The target is a tetratricopeptide repeat protein from Nonomuraea wenchangensis, or possibly one domain of it. Its binding site is a mostly helical surface that mixes hydrophobic and polar side chains.

Target sequence: MRAYREALRRCPDDRAALSLLGLQLIETGRAAEAVSLLVKVAGGRSRDADLLLVLGTAQLATEPERGRRTLARFLAVAPAGHPAVPRIRDLLLHPVPRYRLNVGT

The starting design, a 94-residue minibinder: SLTRAERDRRVREVLLMAITRNEGRVEYFMKQDPEKESLKKIRALLGELRALAEAGKTVEELEEAIEAKAKEDPFLGQLAANLLLKAEQKVDAE

Structure prediction before any mutation:
Amino acid sequence: MRAYREALRRCPDDRAALSLLGLQLIETGRAAEAVSLLVKVAGGRSRDADLLLVLGTAQLATEPERGRRTLARFLAVAPAGHPAVPRIRDLLLHPVPRYRLNVGT
Amino acid sequence: SLTRAERDRRVREVLLMAITRNEGRVEYFMKQDPEKESLKKIRALLGELRALAEAGKTVEELEEAIEAKAKEDPFLGQLAANLLLKAEQKVDAE
């Protein structure tokens, strides 16, 4: 907790660093902390596809219905050819299990 | 049931896989902003960790290097610590 709060202080608007930190939190079983980190930056008005992808992935682990809505927003804003689009489209066509998803950018 | 040396070797193997995955993520973001200083620093950190793991450093030696990095840059130190912690967790769960 303390270390990523320090990272936020140093680079509060560094969206790439926040995305990488969020992915690390998800991969260590700390998805709720990733949501707390990212929701302030990638909330309801964000059009940053990579932030929405990480936030939505974290939310799938904590609140699946909200995670699916966030990932739908990712699809709406993602640039053509974004590497995660095929995987997320497939994910939203099927029910999401409550186990940890394989996360990649 | 693993000896300490066998555990350290497995941890290094899992750590190297995680390093490679994160190098790919950094390169993805670098295509969007090649001059971003934070990404250059993260790439350099991942390269340093890779060199230590490939040199056969023990988990204790890796922890010492990460602690030294954390004194210079707390964000980079935490990122490296998370990579090592996850690798240890995966090996210990085997």
């Amino acid at each position: 907790m303390r270390a990523y709060r320090e990272a936020l202080r140093r680079c509060p608007d560094d969206r790439a660093a926040l995305s990488l930190l969020g992915l690390q939190l998800i991969e260590t079983g700390r998805a709720a902390e990733a949501v707390s980190l990212l929701v302030k930056v990638a909330g309801g008005r964000s059009r940053d596809a990579d932030l929405l992808l990480v936030l939505g992935t974290a939310q799938l682990a904590t609140e699946p219905e909200r995670g699916r809505r966030t990932l739908a927003r990712f699809l709406a804003v993602a640039p053509a050819g974004h590497p995660a689009v095929p995987r997320i489209r497939d994910l939203l066509l099927h029910p999401v299990p409550r186990y940890r998803l394989n996360v990649g950018t | 049931s693993l000896t300490r040396a066998e555990r350290d070797r497995r941890v290094r193997e899992v750590l190297l896989m995680a390093i490679t995955r994160n190098e790919g993520r950094v390169e993805y973001f670098m295509k969007q902003d090649p001059e971003k200083e934070s990404l250059k620093k993260i790439r350099a950190l991942l390269g340093e960790l890779r060199a230590l793991a490939e040199a056969g450093k023990t988990v204790e030696e890796l922890e010492e290097a990460i602690e030294a990095k954390a004194k210079e840059d707390p964000f980079l130190g935490q990122l490296a610590a998370n990579l090592l912690l996850k690798a240890e967790q995966k090996v210990d769960a085997e």

All structures and binding effects here are model predictions, not experimental findings.

At the start, the binder's helix 1 sets F29 against target A16, S19 and L20, hydrogen-bonds Y28 to target D50 and H82, and pairs R21 and R25 with target E27. A loop and helix 2 meet target D14 and A16, while helix 4 runs from target A3 to T28. Every edit is to the binder, and each step is compared with the running best.

## Step 1: K36Y

Would K36Y be a step backward for this binder? Yes, predicted binding worsens. The binder's loop residue K36 rests against target D14, and with tyrosine there the complex cannot be modelled reliably. A flexible, positive side chain may suit this acidic neighbour better than a neutral ring.

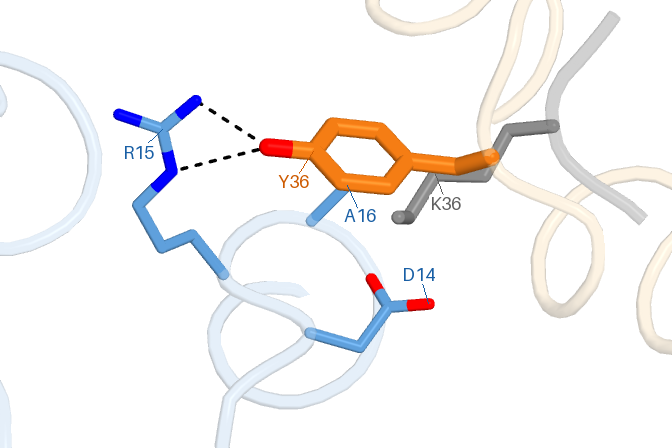
K36Y near target D14, R15 and A16, with the old side chain in gray, the new one in orange and target residues in blue. Each close-up shows one of several predicted models, with close polar atoms joined by dashes; the description keeps to bonds found in a majority of the models.

## Step 2: E54D

Does E54D give the target a stronger partner than the running best? No, a roughly equivalent one is predicted. This helix 2 position makes no lasting target contact with either acid, so shortening it probably matters little. Binder I42 picks up a contact with target A17, but the edit is not kept.

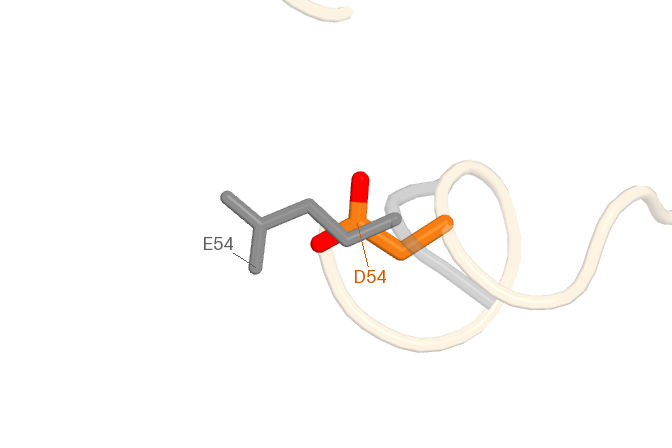
E54D, with no target residue close enough to draw.

## Step 3: F75A and N82F

Would you expect F75A with N82F to help the binder engage the target? No, the pair is predicted to hinder engagement severely. On helix 4, F75 covers target A7, A17 and L21, while N82 only grazes target L21, Q24, T28 and R30. The variant's placement is uncertain. Stripping a ring from a hydrophobic patch could hurt, as could forcing one among polar neighbours, and we cannot separate the two.

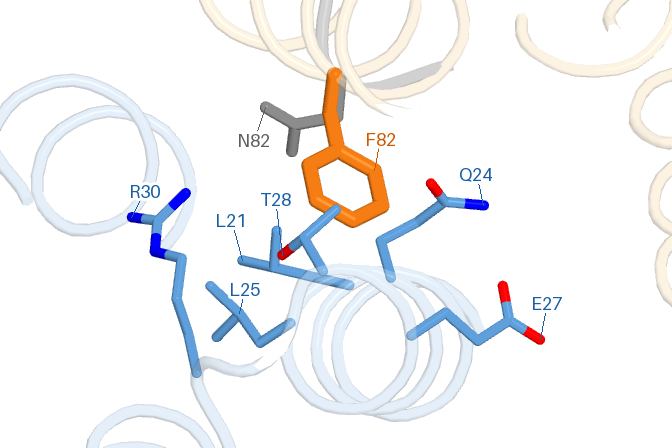
N82F, laid onto the earlier design's pose, near target L21, Q24, T28 and R30.

## Step 4: Y28V and F75M

Is the variant with Y28V and F75M worth pursuing? No, it is predicted to bind worse, and no dependable arrangement emerges. Valine cannot make binder Y28's hydrogen bonds to target D50 and H82. Methionine keeps position 75 hydrophobic but gives up its flat ring. Either change could be responsible.

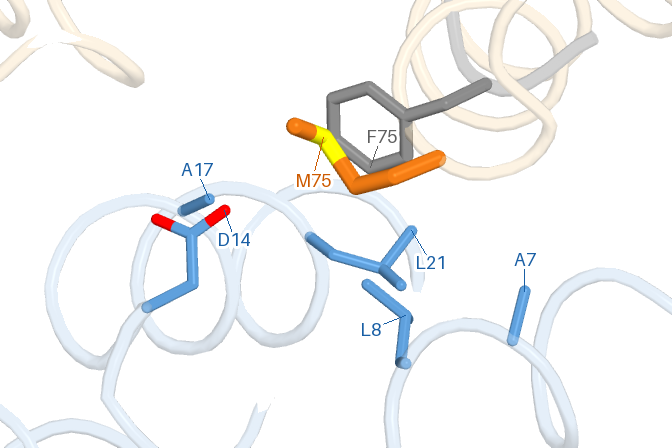
F75M near target A7, A17 and L21.

## Step 5: Q78V

What is the expected affinity change for Q78V? An increase. On helix 4, glutamine lies against target A3, whereas valine meets target Y4, and binder L85 gains a contact with target T28. A compact hydrophobic side chain plausibly suits the tyrosine ring and lets the helix settle closer. Q78V joins the running best.

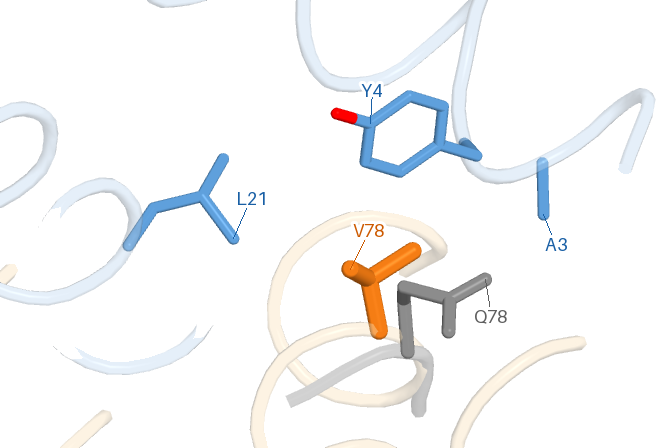
Q78V near target A3, Y4 and L21.

## Step 6: L83F and L85F

How do L83F and L85F together affect recognition of the target? Predicted recognition suffers. These helix 4 positions touch target Q24 and T28 respectively, both before and after. The larger rings find no new partners, though the contacts alone do not explain the decline.

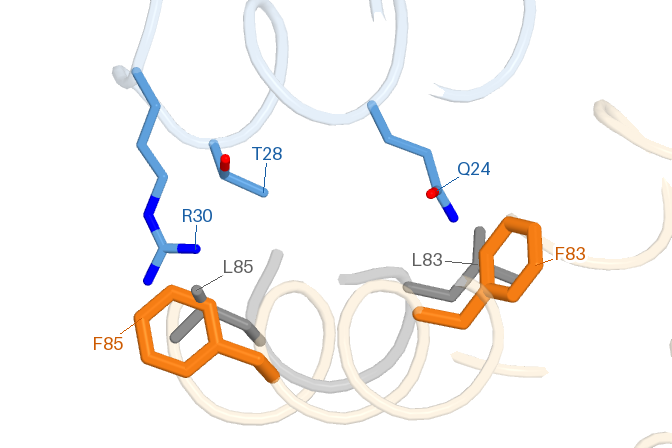
L83F and L85F near target Q24, T28 and R30.

## Step 7: K36G

Would K36G set the binder back? Yes, modelled binding weakens. In the running best, K36 only brushes target D14, and glycine loses even that. Removing the positive charge or loosening the binder's loop may be the cost.

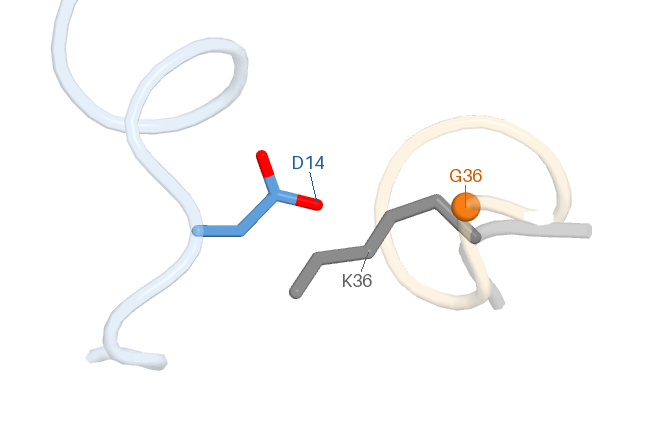
K36G near target D14.

## Step 8: K36R and N82T

Do K36R and N82T make a stronger partner for the target? No, a far weaker one is predicted, with no trustworthy placement. Arginine retains the charge near target D14. Binder N82 by now leans on target Q24 and hydrogen-bonds to target R30, a reach that the shorter, branched threonine may lack. This step alone cannot divide the blame.

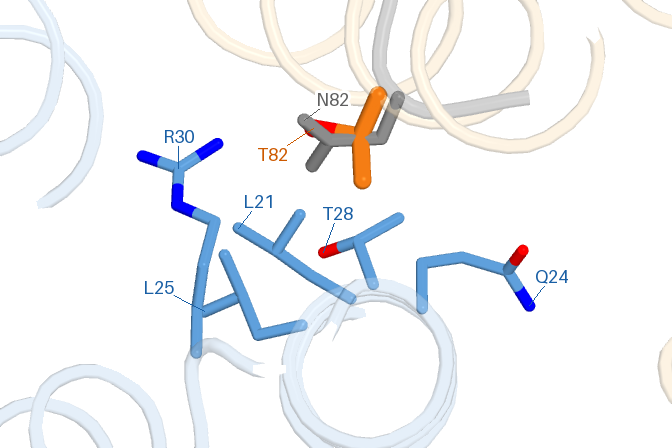
N82T near target Q24, T28 and R30.

## Step 9: L85F

Should L85F by itself help engagement? No, it is predicted to hinder it. Leucine and phenylalanine both sit against target T28, so the ring may simply fit this small residue less well. L85F could thus account for step 6, leaving the effect of L83F unknown.

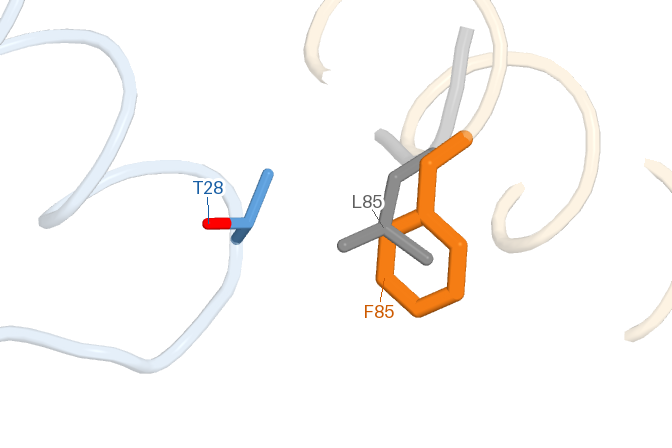
L85F beside target T28.

## Step 10: K36R

Is K36R alone worth pursuing? No, its computed binding is worse. Arginine skims target D14 just as lysine does, so the contacts offer no explanation. With tyrosine and glycine also losing, lysine's particular shape seems to matter beyond its charge. The larger drop in step 8 suggests that N82T adds harm of its own.

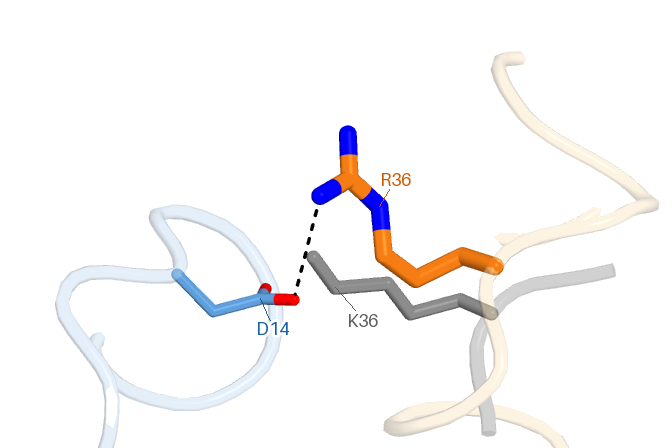
K36R near target D14.

## Step 11: F29L and L85Q

What affinity change is expected from F29L with L85Q? A large decrease, and the binder's position becomes uncertain. Binder F29 spans target A16, S19, L20 and D50, a surface that leucine may cover less fully. Glutamine also makes the contact with target T28 more polar. Neither edit is tested alone, so the cause stays open.

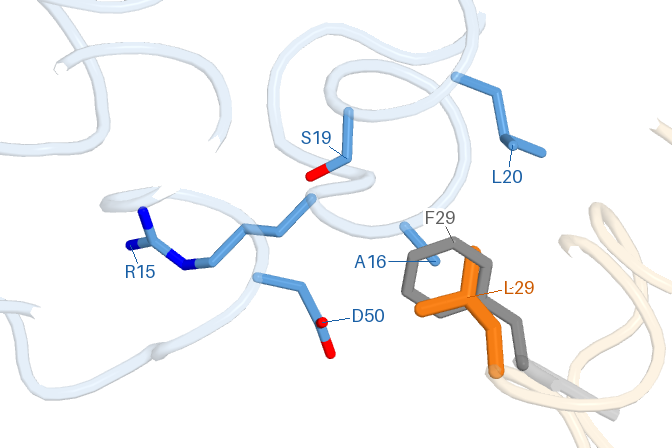
F29L near target A16, S19, L20 and D50.

## Step 12: L16K and L79M

What do L16K and L79M do to recognition? Predicted recognition improves. Position 16, on helix 1, has no steady target contact as either residue. On helix 4, L79 touches target L21, whereas M79 lies against target L20 and Q24 and makes a backbone hydrogen bond with Q24. Binder N82 also gains a hydrogen bond to target Q24.

Methionine's flexible reach is a plausible cause, but without separate variants it cannot take the credit. Both edits enter the running best.

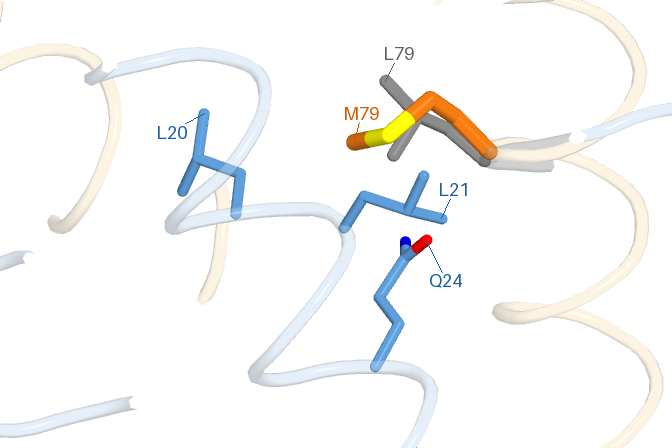
L79M near target L20, L21 and Q24.

## Step 13: A5E

Would A5E be a step backward? No, the prediction is more like standing still. Neither side chain at this helix 1 position engages the target. Elsewhere, binder Q32 hydrogen-bonds to target D50, binder K36 forms a salt bridge with target D14, and binder F75 reaches target C11. Extra contacts evidently need not mean a better design, and the edit is dropped.

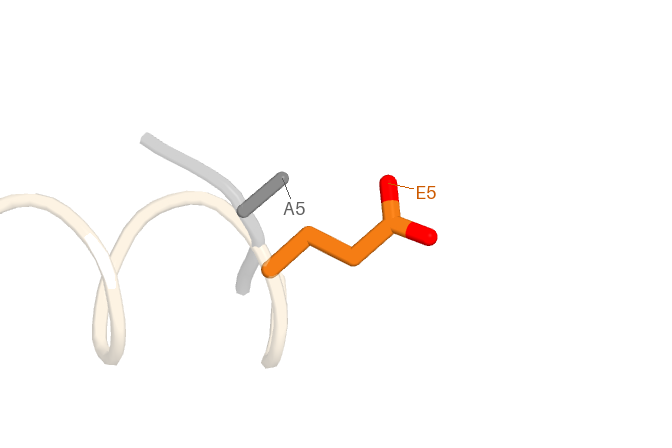
A5E, with no target residue near enough to show.

## Step 14: Y28N

Does Y28N offer the target a stronger partner? No, a much weaker one is predicted. Binder Y28 rests on target D50 and hydrogen-bonds to both D50 and H82, but asparagine holds no steady contact. A new touch between binder I42 and target A17 does not compensate. Like valine in step 4, asparagine is probably too short to span this gap.

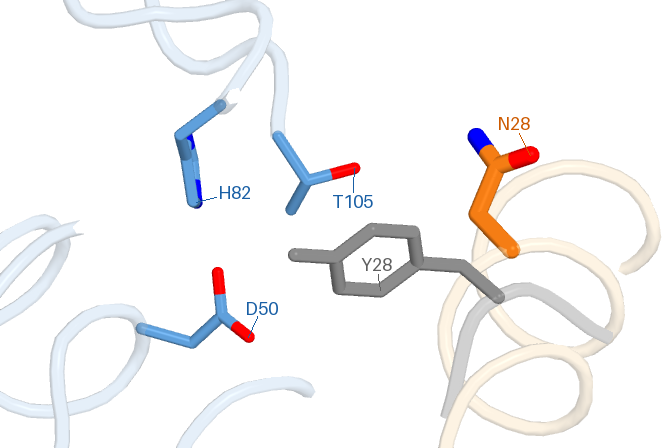
Y28N near target D50, H82 and T105.

## Step 15: N82A

Would you expect N82A to aid engagement? No, modelled engagement declines. Alanine still touches target Q24 but loses the hydrogen bonds to Q24 and R30, and binder M79's backbone bond to Q24 goes too. New contacts from binder N22 to target Q24 and binder P74 to target A7 do not make up for this. Asparagine's amide seems to matter, which also fits the phenylalanine and threonine variants.

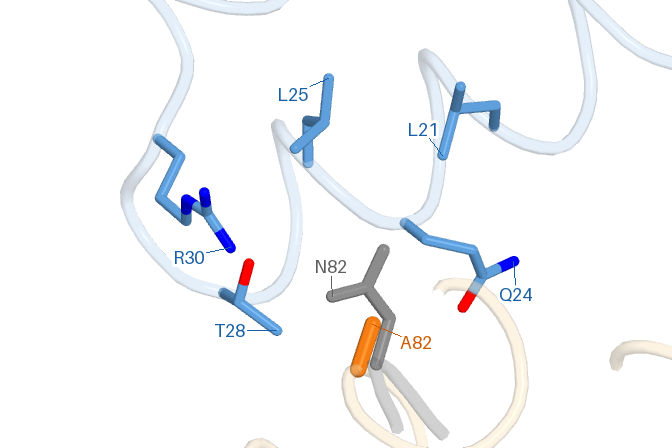
N82A near target Q24, T28 and R30.

## Step 16: K86Y

Is K86Y worth pursuing? Yes, it is predicted to bind better. On helix 4, lysine lies against target E27 and hydrogen-bonds to its backbone, and tyrosine keeps the contact without that bond. Binder F75 gains target C11, and binder V78 gains target A7. The ring may give a broader resting surface that helps seat the helix. K86Y is kept.

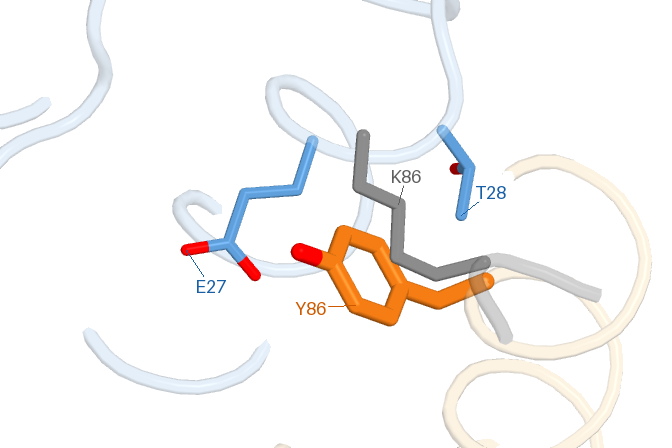
K86Y near target E27 and T28.

## What the target wants

The best design carries L16K, Q78V, L79M and K86Y. Its predicted binding is far better than the start's, and its interface is modelled with confidence.

Final sequence: SLTRAERDRRVREVLKMAITRNEGRVEYFMKQDPEKESLKKIRALLGELRALAEAGKTVEELEEAIEAKAKEDPFLGVMAANLLLYAEQKVDAE

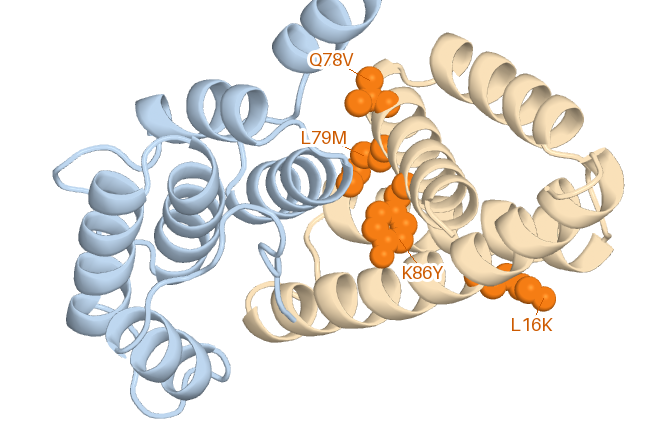
The final complex, with the target in pale blue, the binder in pale orange and side chains that differ from the start as orange spheres.

On the binder's helix 1, the predictions favor tyrosine at 28, long enough to hydrogen-bond to target D50 and H82. They retain F29 over target A16, S19 and L20, and the salt bridges from R21 and R25 to target E27, though these are never tested singly. In the loop, they prefer lysine at 36 beside target D14.

On helix 4, they favor mostly hydrophobic side chains around one polar anchor, N82, which bonds to target Q24 and R30. V78 meets target Y4 and A7, L85 meets target T28, and Y86 meets target E27. F75 over target A17 and L21, and M79 against target L20 and Q24, belong to this surface too, on evidence from paired edits.

The predictions argue against shortening Y28, replacing K36 or N82, or putting phenylalanine at 85, and they suggest caution about shrinking F29 or F75. Edits at binder positions 5 and 54, away from the target, offer no predicted gain.